Designing a minibinder against a Sphingomonas RelE/ParE toxin

The target is a RelE/ParE family toxin from a type II toxin-antitoxin system of Sphingomonas sp.

Target sequence: MKIVWTPVAEVDRDRIWMFLAEQSVVGADKVEARLHQRLESLRGVPRQGRPIAEGRRELSIPDIQLRVIYRIAPEENAVRILRLWSTRQNREGP

Starting binder, 63 residues: MDFDDFDDLDEETARKYARRILKQIREEGKDNPELAEAAYERVRRYFSNKKFLDAILEVLREL

The predicted pose of the binder on its target:
Amino acid sequence: MKIVWTPVAEVDRDRIWMFLAEQSVVGADKVEARLHQRLESLRGVPRQGRPIAEGRRELSIPDIQLRVIYRIAPEENAVRILRLWSTRQNREGP
Amino acid sequence: MDFDDFDDLDEETARKYARRILKQIREEGKDNPELAEAAYERVRRYFSNKKFLDAILEVLREL
């Protein structure tokens, strides 16, 4: 399966990078590399994220404090990345 | 769940964040011009897409 990013998810990714890069550009790049590595596992094991509402799934990546909202689109042979969510920004998480 | 940091930036806050990030790029890019160039382009693209081009230009003049 291929990984397809929605425009909204690309904005989320850039926003998270900006937040992290305020502390360290190298650090922000490392987090993004770890994110991409984790997303590669979705290509082989797309159902590993927990099911949530509206046919979506949530993949938690606690070592970089990110959650990925995605949908499996078998008709496109794709995993569609819908949103990224970060707990690092001093928000009360779920 | 709401994200308030970068989602609802006003121009003053955007300028503040741009200054901090651009300073980090300059510091960490001293010995790595490819890292600096890639990071700079990403910052410029992001803030241009948020209609903060004037704020970015002002911050660049200060640095």

The site centers on the target helix running through Arg13 to Gln23, where hydrophobic Trp17, Met18 and Phe19 sit among charged residues. It extends to the next helix, a strand around Ser86 and the C-terminal tail.

Every structure and outcome here is a prediction, with no binding measurements behind it. Each variant is built on the running best and compared with it. Mutations always refer to the binder, and their contact partners belong to the target.

1. Is D2S/F3V/D4Y predicted to bind better or worse than the starting design? Near the binder's N-terminus, Asp2 grazes target Arg91, Phe3 rests on Ser86, and Asp4 has no steady partner. Result: Neither; predicted binding is about the same, so the start stays. Val3 meets target Arg15, Ile16 and Phe19, and Tyr4's backbone hydrogen bonds to Arg15. Binder Asp7 stops packing against Arg15, perhaps offsetting those gains.

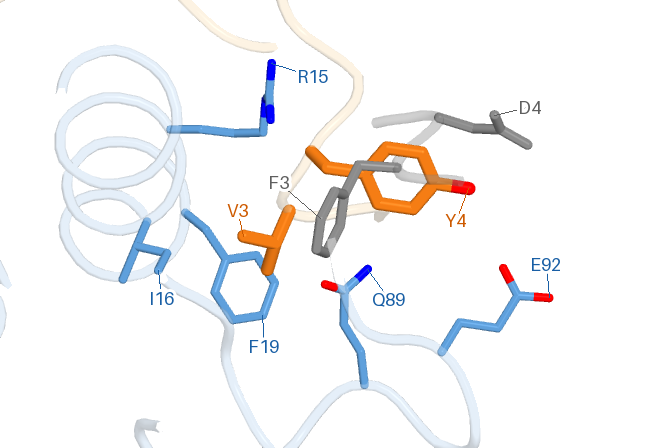
F3V/D4Y near target Arg15, Ile16, Phe19 and Gln89, with old side chains gray, new ones orange and target residues blue. Here and below, any dashes link polar atoms that lie close in one sampled model; some don't hold up in repeat predictions, and the text doesn't count them.

2. Does E28K/A39L improve predicted binding? Binder Glu28, in helix 2, hydrogen bonds to target Ser24 and the backbone of Val25 and Val26, while Ala39, in helix 3, touches Trp17. Result: No, predicted binding is far worse. No reliable pose emerges. Lysine cannot accept hydrogen bonds as glutamate does, and leucine may crowd target Trp17.

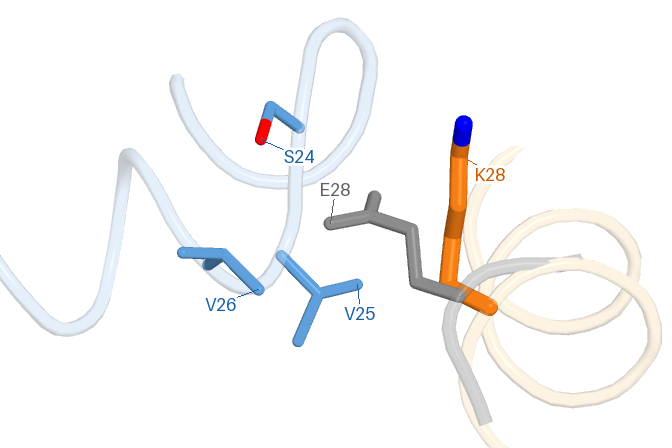
E28K overlaid on the earlier pose, beside target Ser24, Val25 and Val26.

3. How would F3P/I21F/E28D/F47H change the interaction? Besides binder Phe3 and Glu28, this alters Ile21, which lies against target Met18 and Glu22, and Phe47, which brushes Met18. Result: It is predicted to weaken it greatly. The binder's placement becomes uncertain. Aspartate may be too short to reach the target backbone, and Phe21 too bulky.

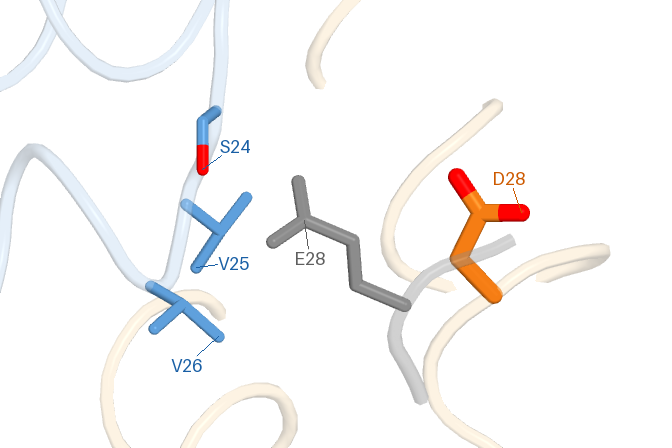
E28D overlaid on the earlier pose, beside target Ser24, Val25 and Val26.

4. Is Y46F/S48E a better or worse candidate to order? In binder helix 3, Tyr46 covers target Asp14, Arg15 and Met18, while Ser48 makes no lasting contact. Result: Neither; computed binding is similar, and the mutations are dropped. Phe46 keeps the same partners and Glu48 finds none, suggesting that the tyrosine hydroxyl adds little.

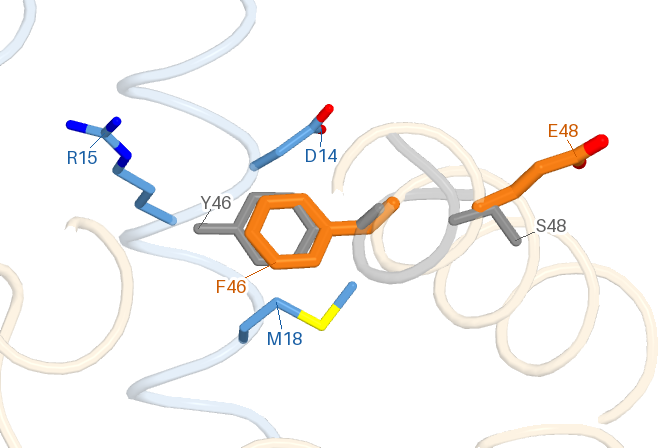
Y46F/S48E with target Asp14, Arg15 and Met18.

5. Does M1V/F6E/R42Q improve modelled binding? Binder Met1 touches target Pro94, and Phe6, in helix 1, sits on Arg15, Met18 and Phe19. Binder Arg42, in helix 3, lies against Trp17 and forms salt bridges with Asp14 and Glu32. Result: No, predicted binding falls sharply. There is no dependable pose, plausibly because a charge lands on a hydrophobic patch and neutral glutamine cannot form the salt bridges.

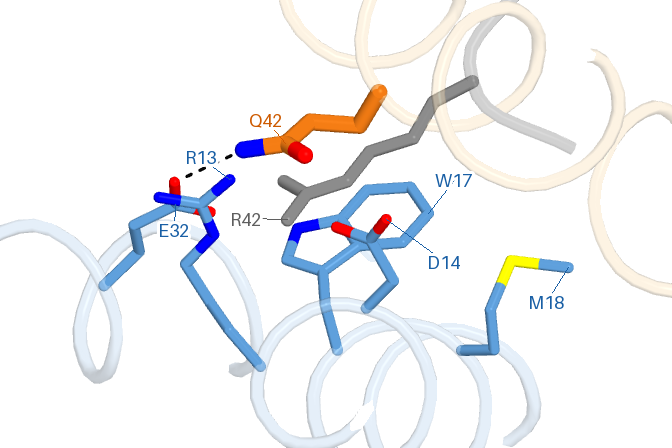
R42Q with target Arg13, Asp14, Trp17 and Glu32.

6. How would M1Y/R20M/Q24R affect the interaction? Binder Met1 contacts target Pro94; in helix 2, Arg20 pairs with Glu22 and Gln24 bonds to the Gln23 backbone. Result: It is expected to weaken it. Arg24 bonds to the backbone of target Glu22 and Gln23, but Met20 lacks the salt bridge and Tyr1 leaves Pro94. Those losses may outweigh the gain.

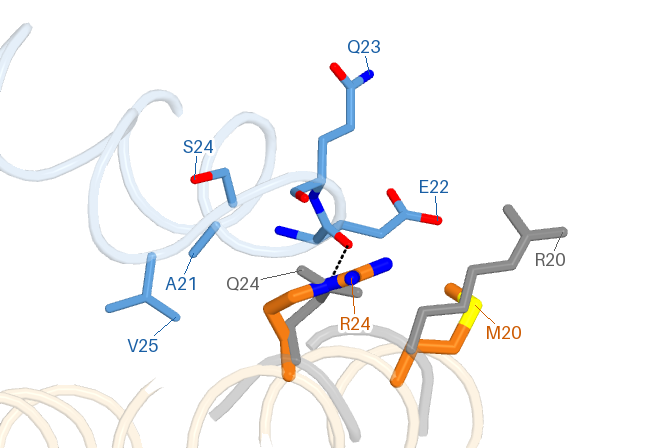
Q24R and R20M with target Glu22, Gln23 and Ser24.

7. Is F3R/I25R/L35I/R42K expected to bind better or worse? Binder Phe3 touches target Ser86, Ile25 grazes Val25, Leu35 rests against that same valine, and Arg42 bridges Asp14 and Glu32. Result: Far worse, by prediction. With no trustworthy pose the cause is unclear, though new charges at hydrophobic positions and lysine's shorter reach are both suspects.

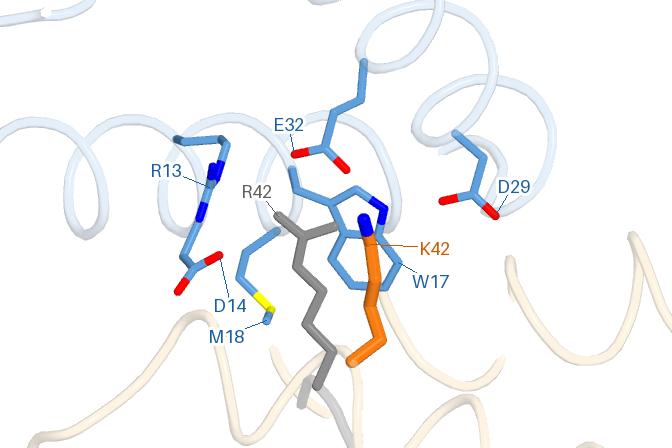
R42K overlaid on the earlier pose, near target Asp14, Trp17 and Glu32.

8. Does D2S/Q24N/A39H/Y46F improve computed binding? Binder Asp2 skims target Arg91, Gln24 bonds to the Gln23 backbone, Ala39 touches Trp17, and Tyr46 covers Asp14, Arg15 and Met18. Result: Yes, predicted binding improves, and this becomes the running best. Asn24 bonds to the backbone of target Ala21 and Glu22. His39 keeps Trp17, reaches Val25 and hydrogen bonds to Asp29, while binder Leu35 leaves Val25. D2S and Y46F appeared in neutral variants, so Asn24 and His39 are the likelier contributors, though neither is tested alone.

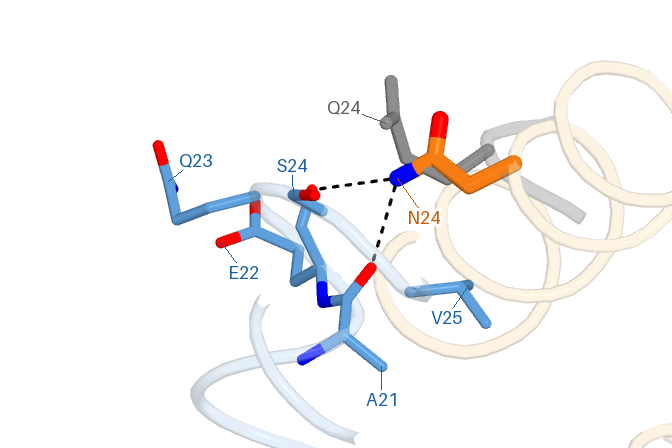
Q24N with target Ala21, Glu22 and Gln23.

9. How would I21V/K50L change the interaction? Binder Ile21 presses on target Met18, Ala21 and Glu22, and Lys50 sits near the similarly charged Arg15. Result: It is predicted to strengthen it, and both mutations carry forward. Val21 keeps those partners and adds target Trp17, while Leu50 makes no steady contact. The smaller valine may let the helices settle together, and removing lysine may relieve repulsion.

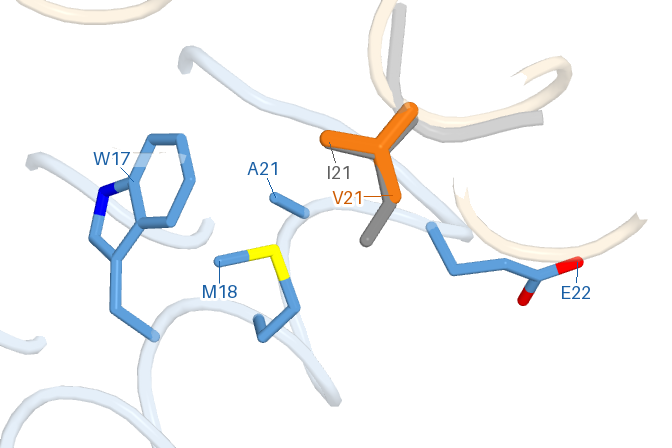
I21V with target Trp17, Met18, Ala21 and Glu22.

10. Is V21F/L35F a better or worse one to order? Binder Val21 fits against target Trp17, Met18, Ala21 and Glu22, while Leu35 only brushes Asp29. Result: Worse; modelled binding drops steeply. Phe35 reaches target Val25 and Val26, but Phe21 loses Trp17, and binder Phe6 loses Phe19. A ring at position 21 may be too large, as suspected in variant 3.

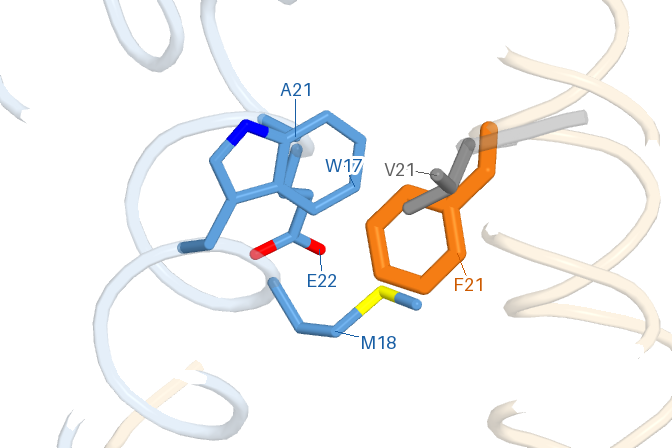
V21F with target Trp17, Met18, Ala21 and Glu22.

11. Does F3V/D4Y/Y17F improve predicted binding? Binder Phe3 now touches target Ile16, Phe19 and Ser86, and Asp4 pairs with Arg91. Binder Tyr17, in helix 2, lies on Met18 and Glu22 and bonds to the target backbone. Result: Yes, computed binding improves, giving a new running best. Val3 nestles against target Arg15, Ile16 and Phe19, Tyr4 skims the strand and tail, and Phe17 keeps its packing without the hydrogen bonds. F3V/D4Y was part of neutral variant 1, so the gain may reflect Y17F or the changed background.

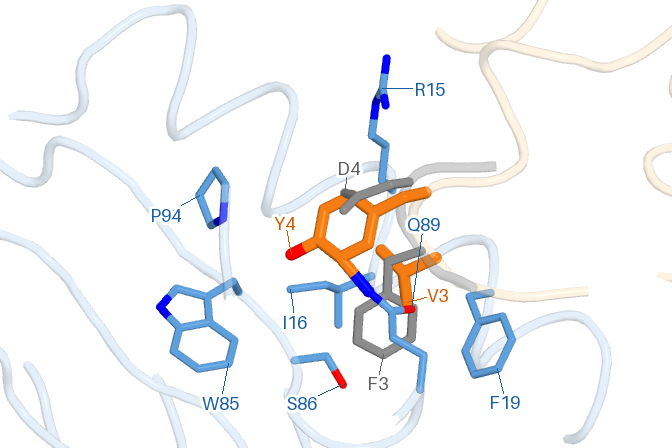
F3V/D4Y with target Arg15, Ile16, Phe19, Trp85 and Ser86.

12. How would F6W/E28H/R42W alter the interaction? Binder Phe6 covers target Arg15, Met18 and Phe19, Glu28 holds the Val25 and Val26 backbone, and Arg42 pairs with Asp14 and Glu32. Result: It is predicted to weaken it severely. The binder adopts a different pose, with Trp6 disengaged, His28 at target Asp14 and Trp42 on the stretch from Trp17 to Glu22. The replaced residues probably help set its orientation.

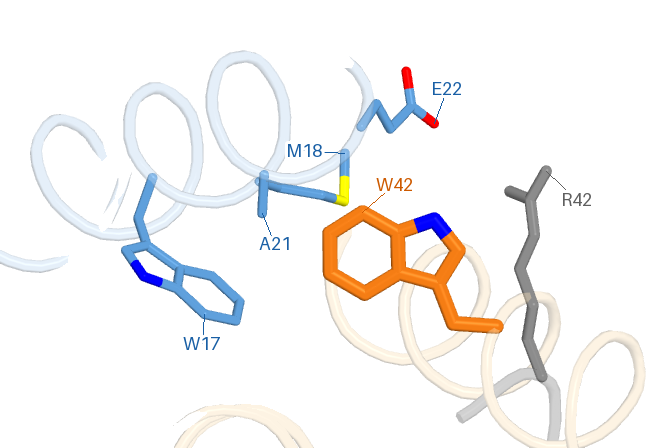
R42W with target Trp17, Met18, Ala21 and Glu22, the old binder overlaid on the new pose.

13. Is M1P/D7Q/R20A/L35K expected to bind better or worse? Binder Asp7 and Arg20 form salt bridges with target Arg15 and Glu22 respectively, while Met1 grazes Phe19 and Leu35 grazes Asp29. Result: Worse; predicted binding drops. Lys35 pairs with target Asp29, which apparently cannot repay the lost salt bridges and reduced packing by binder Val3 and Phe6.

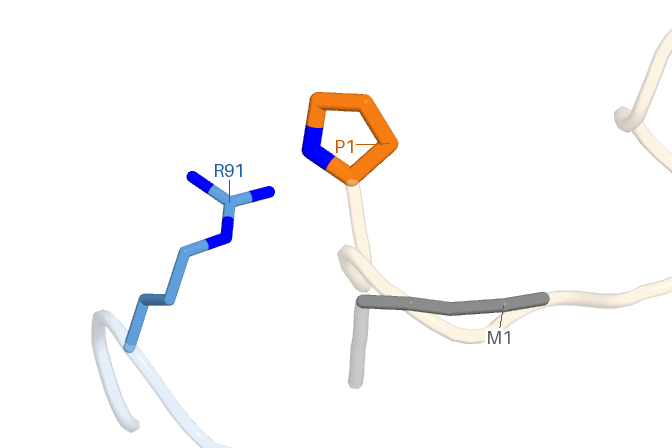
M1P near target Arg91, the old binder overlaid on the new pose.

14. Does S2Y/F46Y/F47V improve modelled binding? Binder Ser2 touches target Gln89, Phe46 covers Asp14, Arg15 and Met18, and Phe47 leans on Met18. Result: No, computed binding is much worse. Tyr46 keeps its partners, but Val47 no longer reaches the target, and binder Phe6 and Asp7 lose their hold on Arg15. Since tyrosine and phenylalanine looked interchangeable at position 46 earlier, F47V or S2Y is the likelier cause.

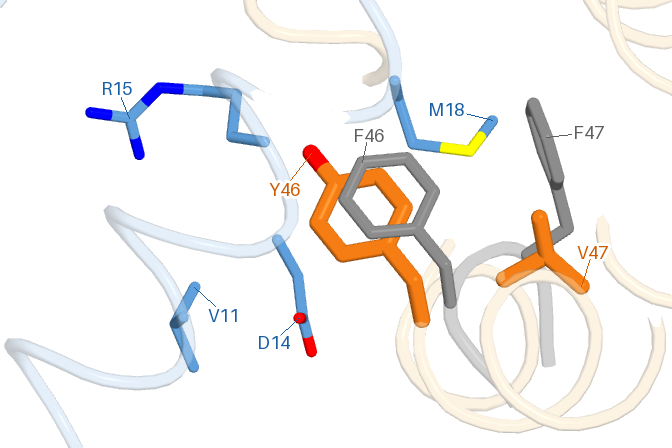
F46Y/F47V with target Val11, Asp14, Arg15 and Met18.

15. How would Y4A/F6Y/F17G/I25T change the interaction? Binder Tyr4 and Ile25 make only glancing contacts, whereas Phe6 and Phe17 both press on target Met18. Result: It is expected to weaken it greatly. Tyr6 keeps its packing and adds a hydrogen bond to target Glu22, but Gly17 loses Met18. Glycine removes the ring and may also destabilize helix 2.

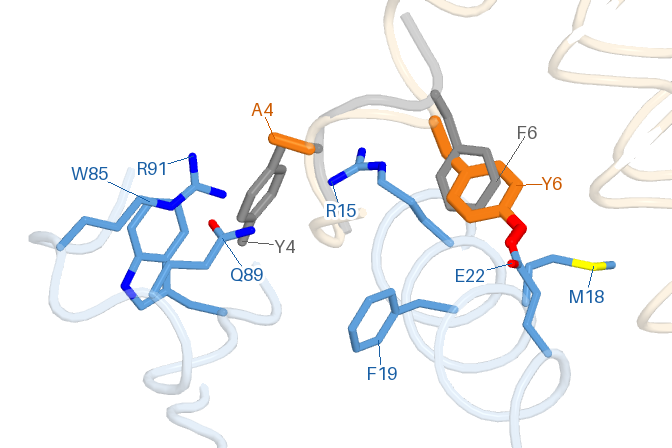
F6Y and Y4A with target Arg15, Met18, Phe19, Glu22 and Gln89.

16. Is V3I/R20Y/R42K a better or worse choice to order? Binder Val3 touches target Arg15, Ile16 and Phe19, Arg20 pairs with Glu22, and Arg42 with Asp14 and Glu32. Result: Far worse in predicted binding. Ile3 retains its packing, but Tyr20 hardly reaches target Glu22, and Lys42 keeps Glu32 while losing Asp14. Arginine's broad charged group seems better able to span both acids.

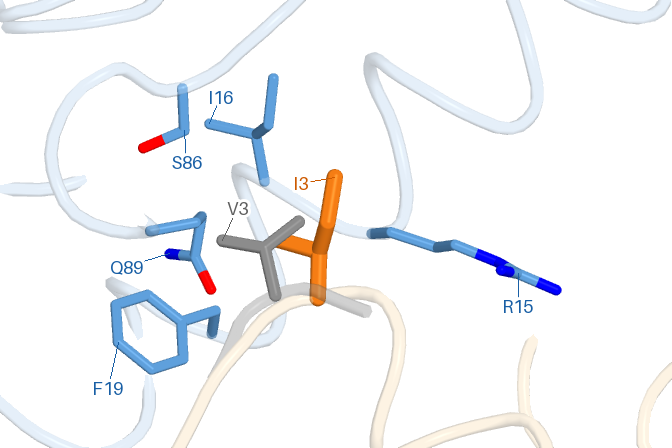
V3I with target Arg15, Ile16, Phe19 and Gln89.

17. Does V3A/R42T/F46I improve predicted binding? Binder Val3 and Phe46 both contact target Arg15 and its neighbors, while Arg42 links Asp14 and Glu32. Result: No, modelled binding suffers a large drop. Ala3 shifts to target Gln89 and Arg91, Thr42 keeps only Trp17, and Ile46 loses Arg15. Binder Tyr4 gains contacts, but the smaller side chains probably give up too much.

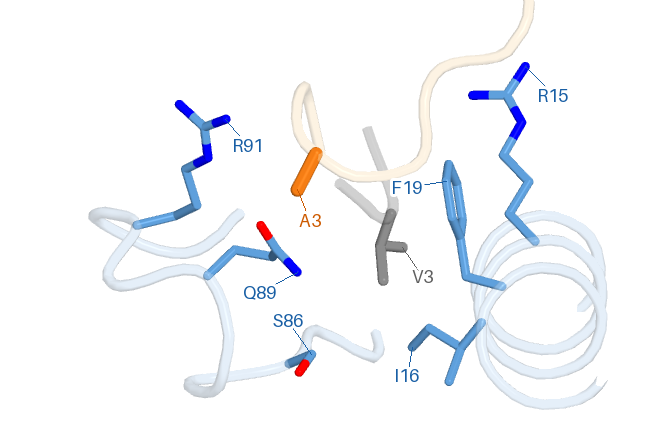
V3A with target Arg15, Ile16, Phe19, Gln89 and Arg91.

18. How would M1F/F6M/F47Y affect the interaction? Binder Met1 brushes target Phe19, Phe6 spans Arg15, Met18 and Phe19, and Phe47 touches Met18. Result: It is predicted to weaken it sharply. Phe1 settles on target Phe19 and Tyr47 keeps Met18, but Met6 holds only Arg15. A flexible chain may cover this patch poorly, and the Tyr47 hydroxyl could carry its own cost.

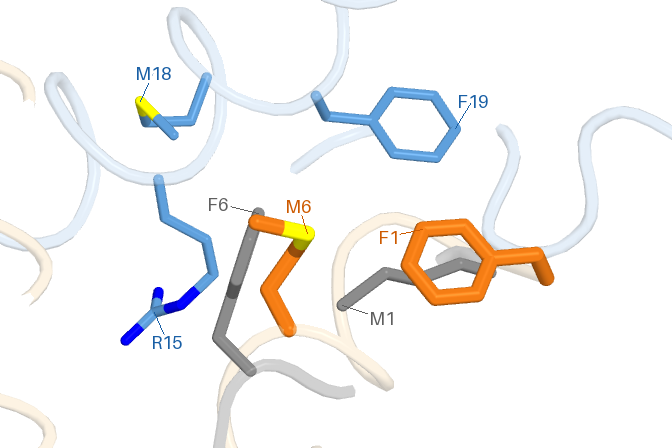
F6M and M1F with target Arg15, Met18 and Phe19.

19. Is F17H/V21S/I25V/R42K expected to bind better or worse? Binder Phe17 and Val21 lie against target Met18 and Glu22, Ile25 skims Trp17 and Val25, and Arg42 bridges Asp14 and Glu32. Result: Much worse, by prediction. No reliable pose is found. Polar residues facing target Met18 plausibly erode hydrophobic packing, and lysine may again fail to span the acids.

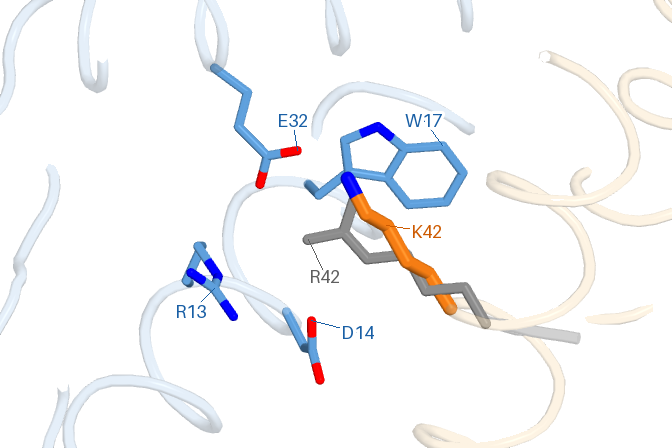
R42K overlaid on the earlier pose, near target Arg13, Asp14, Trp17 and Glu32.

The overall best is variant 11, predicted to bind far better than the start. It carries D2S/F3V/D4Y/Y17F/I21V/Q24N/A39H/Y46F/K50L.

Final sequence: MSVYDFDDLDEETARKFARRVLKNIREEGKDNPELAEAHYERVRRFFSNLKFLDAILEVLREL

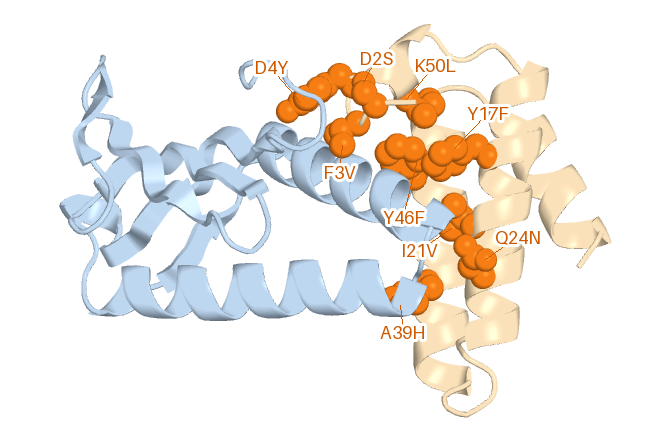
The final complex, with the target pale blue, the binder pale orange and side chains that differ from the start as orange spheres.

The predictions favor a hydrophobic cradle around target Met18, built from binder Phe6, Phe17, Val21, Val43, Phe46 and Phe47, with Val3 extending it to target Ile16 and Phe19. Aromatic rings suit binder positions 6, 17, 46 and 47, while position 21 prefers a compact, branched side chain. Because mutations came in groups, each preference is an inference.

Around that cradle, they favor well-matched polar groups. Binder Arg42 spans target Asp14 and Glu32, and binder Glu28 holds the backbone of target Val25 and Val26. Binder Asp7 and Arg20 complement target Arg15 and Glu22. Binder Asn24 bonds to the target backbone, His39 reaches target Asp29, and an uncharged position 50 avoids repelling target Arg15.

The predictions argue against replacing binder Phe6, Glu28, Arg42 or Phe47, since every variant that does so fares far worse, even with a chemically similar substitute. They also disfavor bulky or polar residues at position 21, glycine or histidine at 17, and giving up the salt bridge at 20.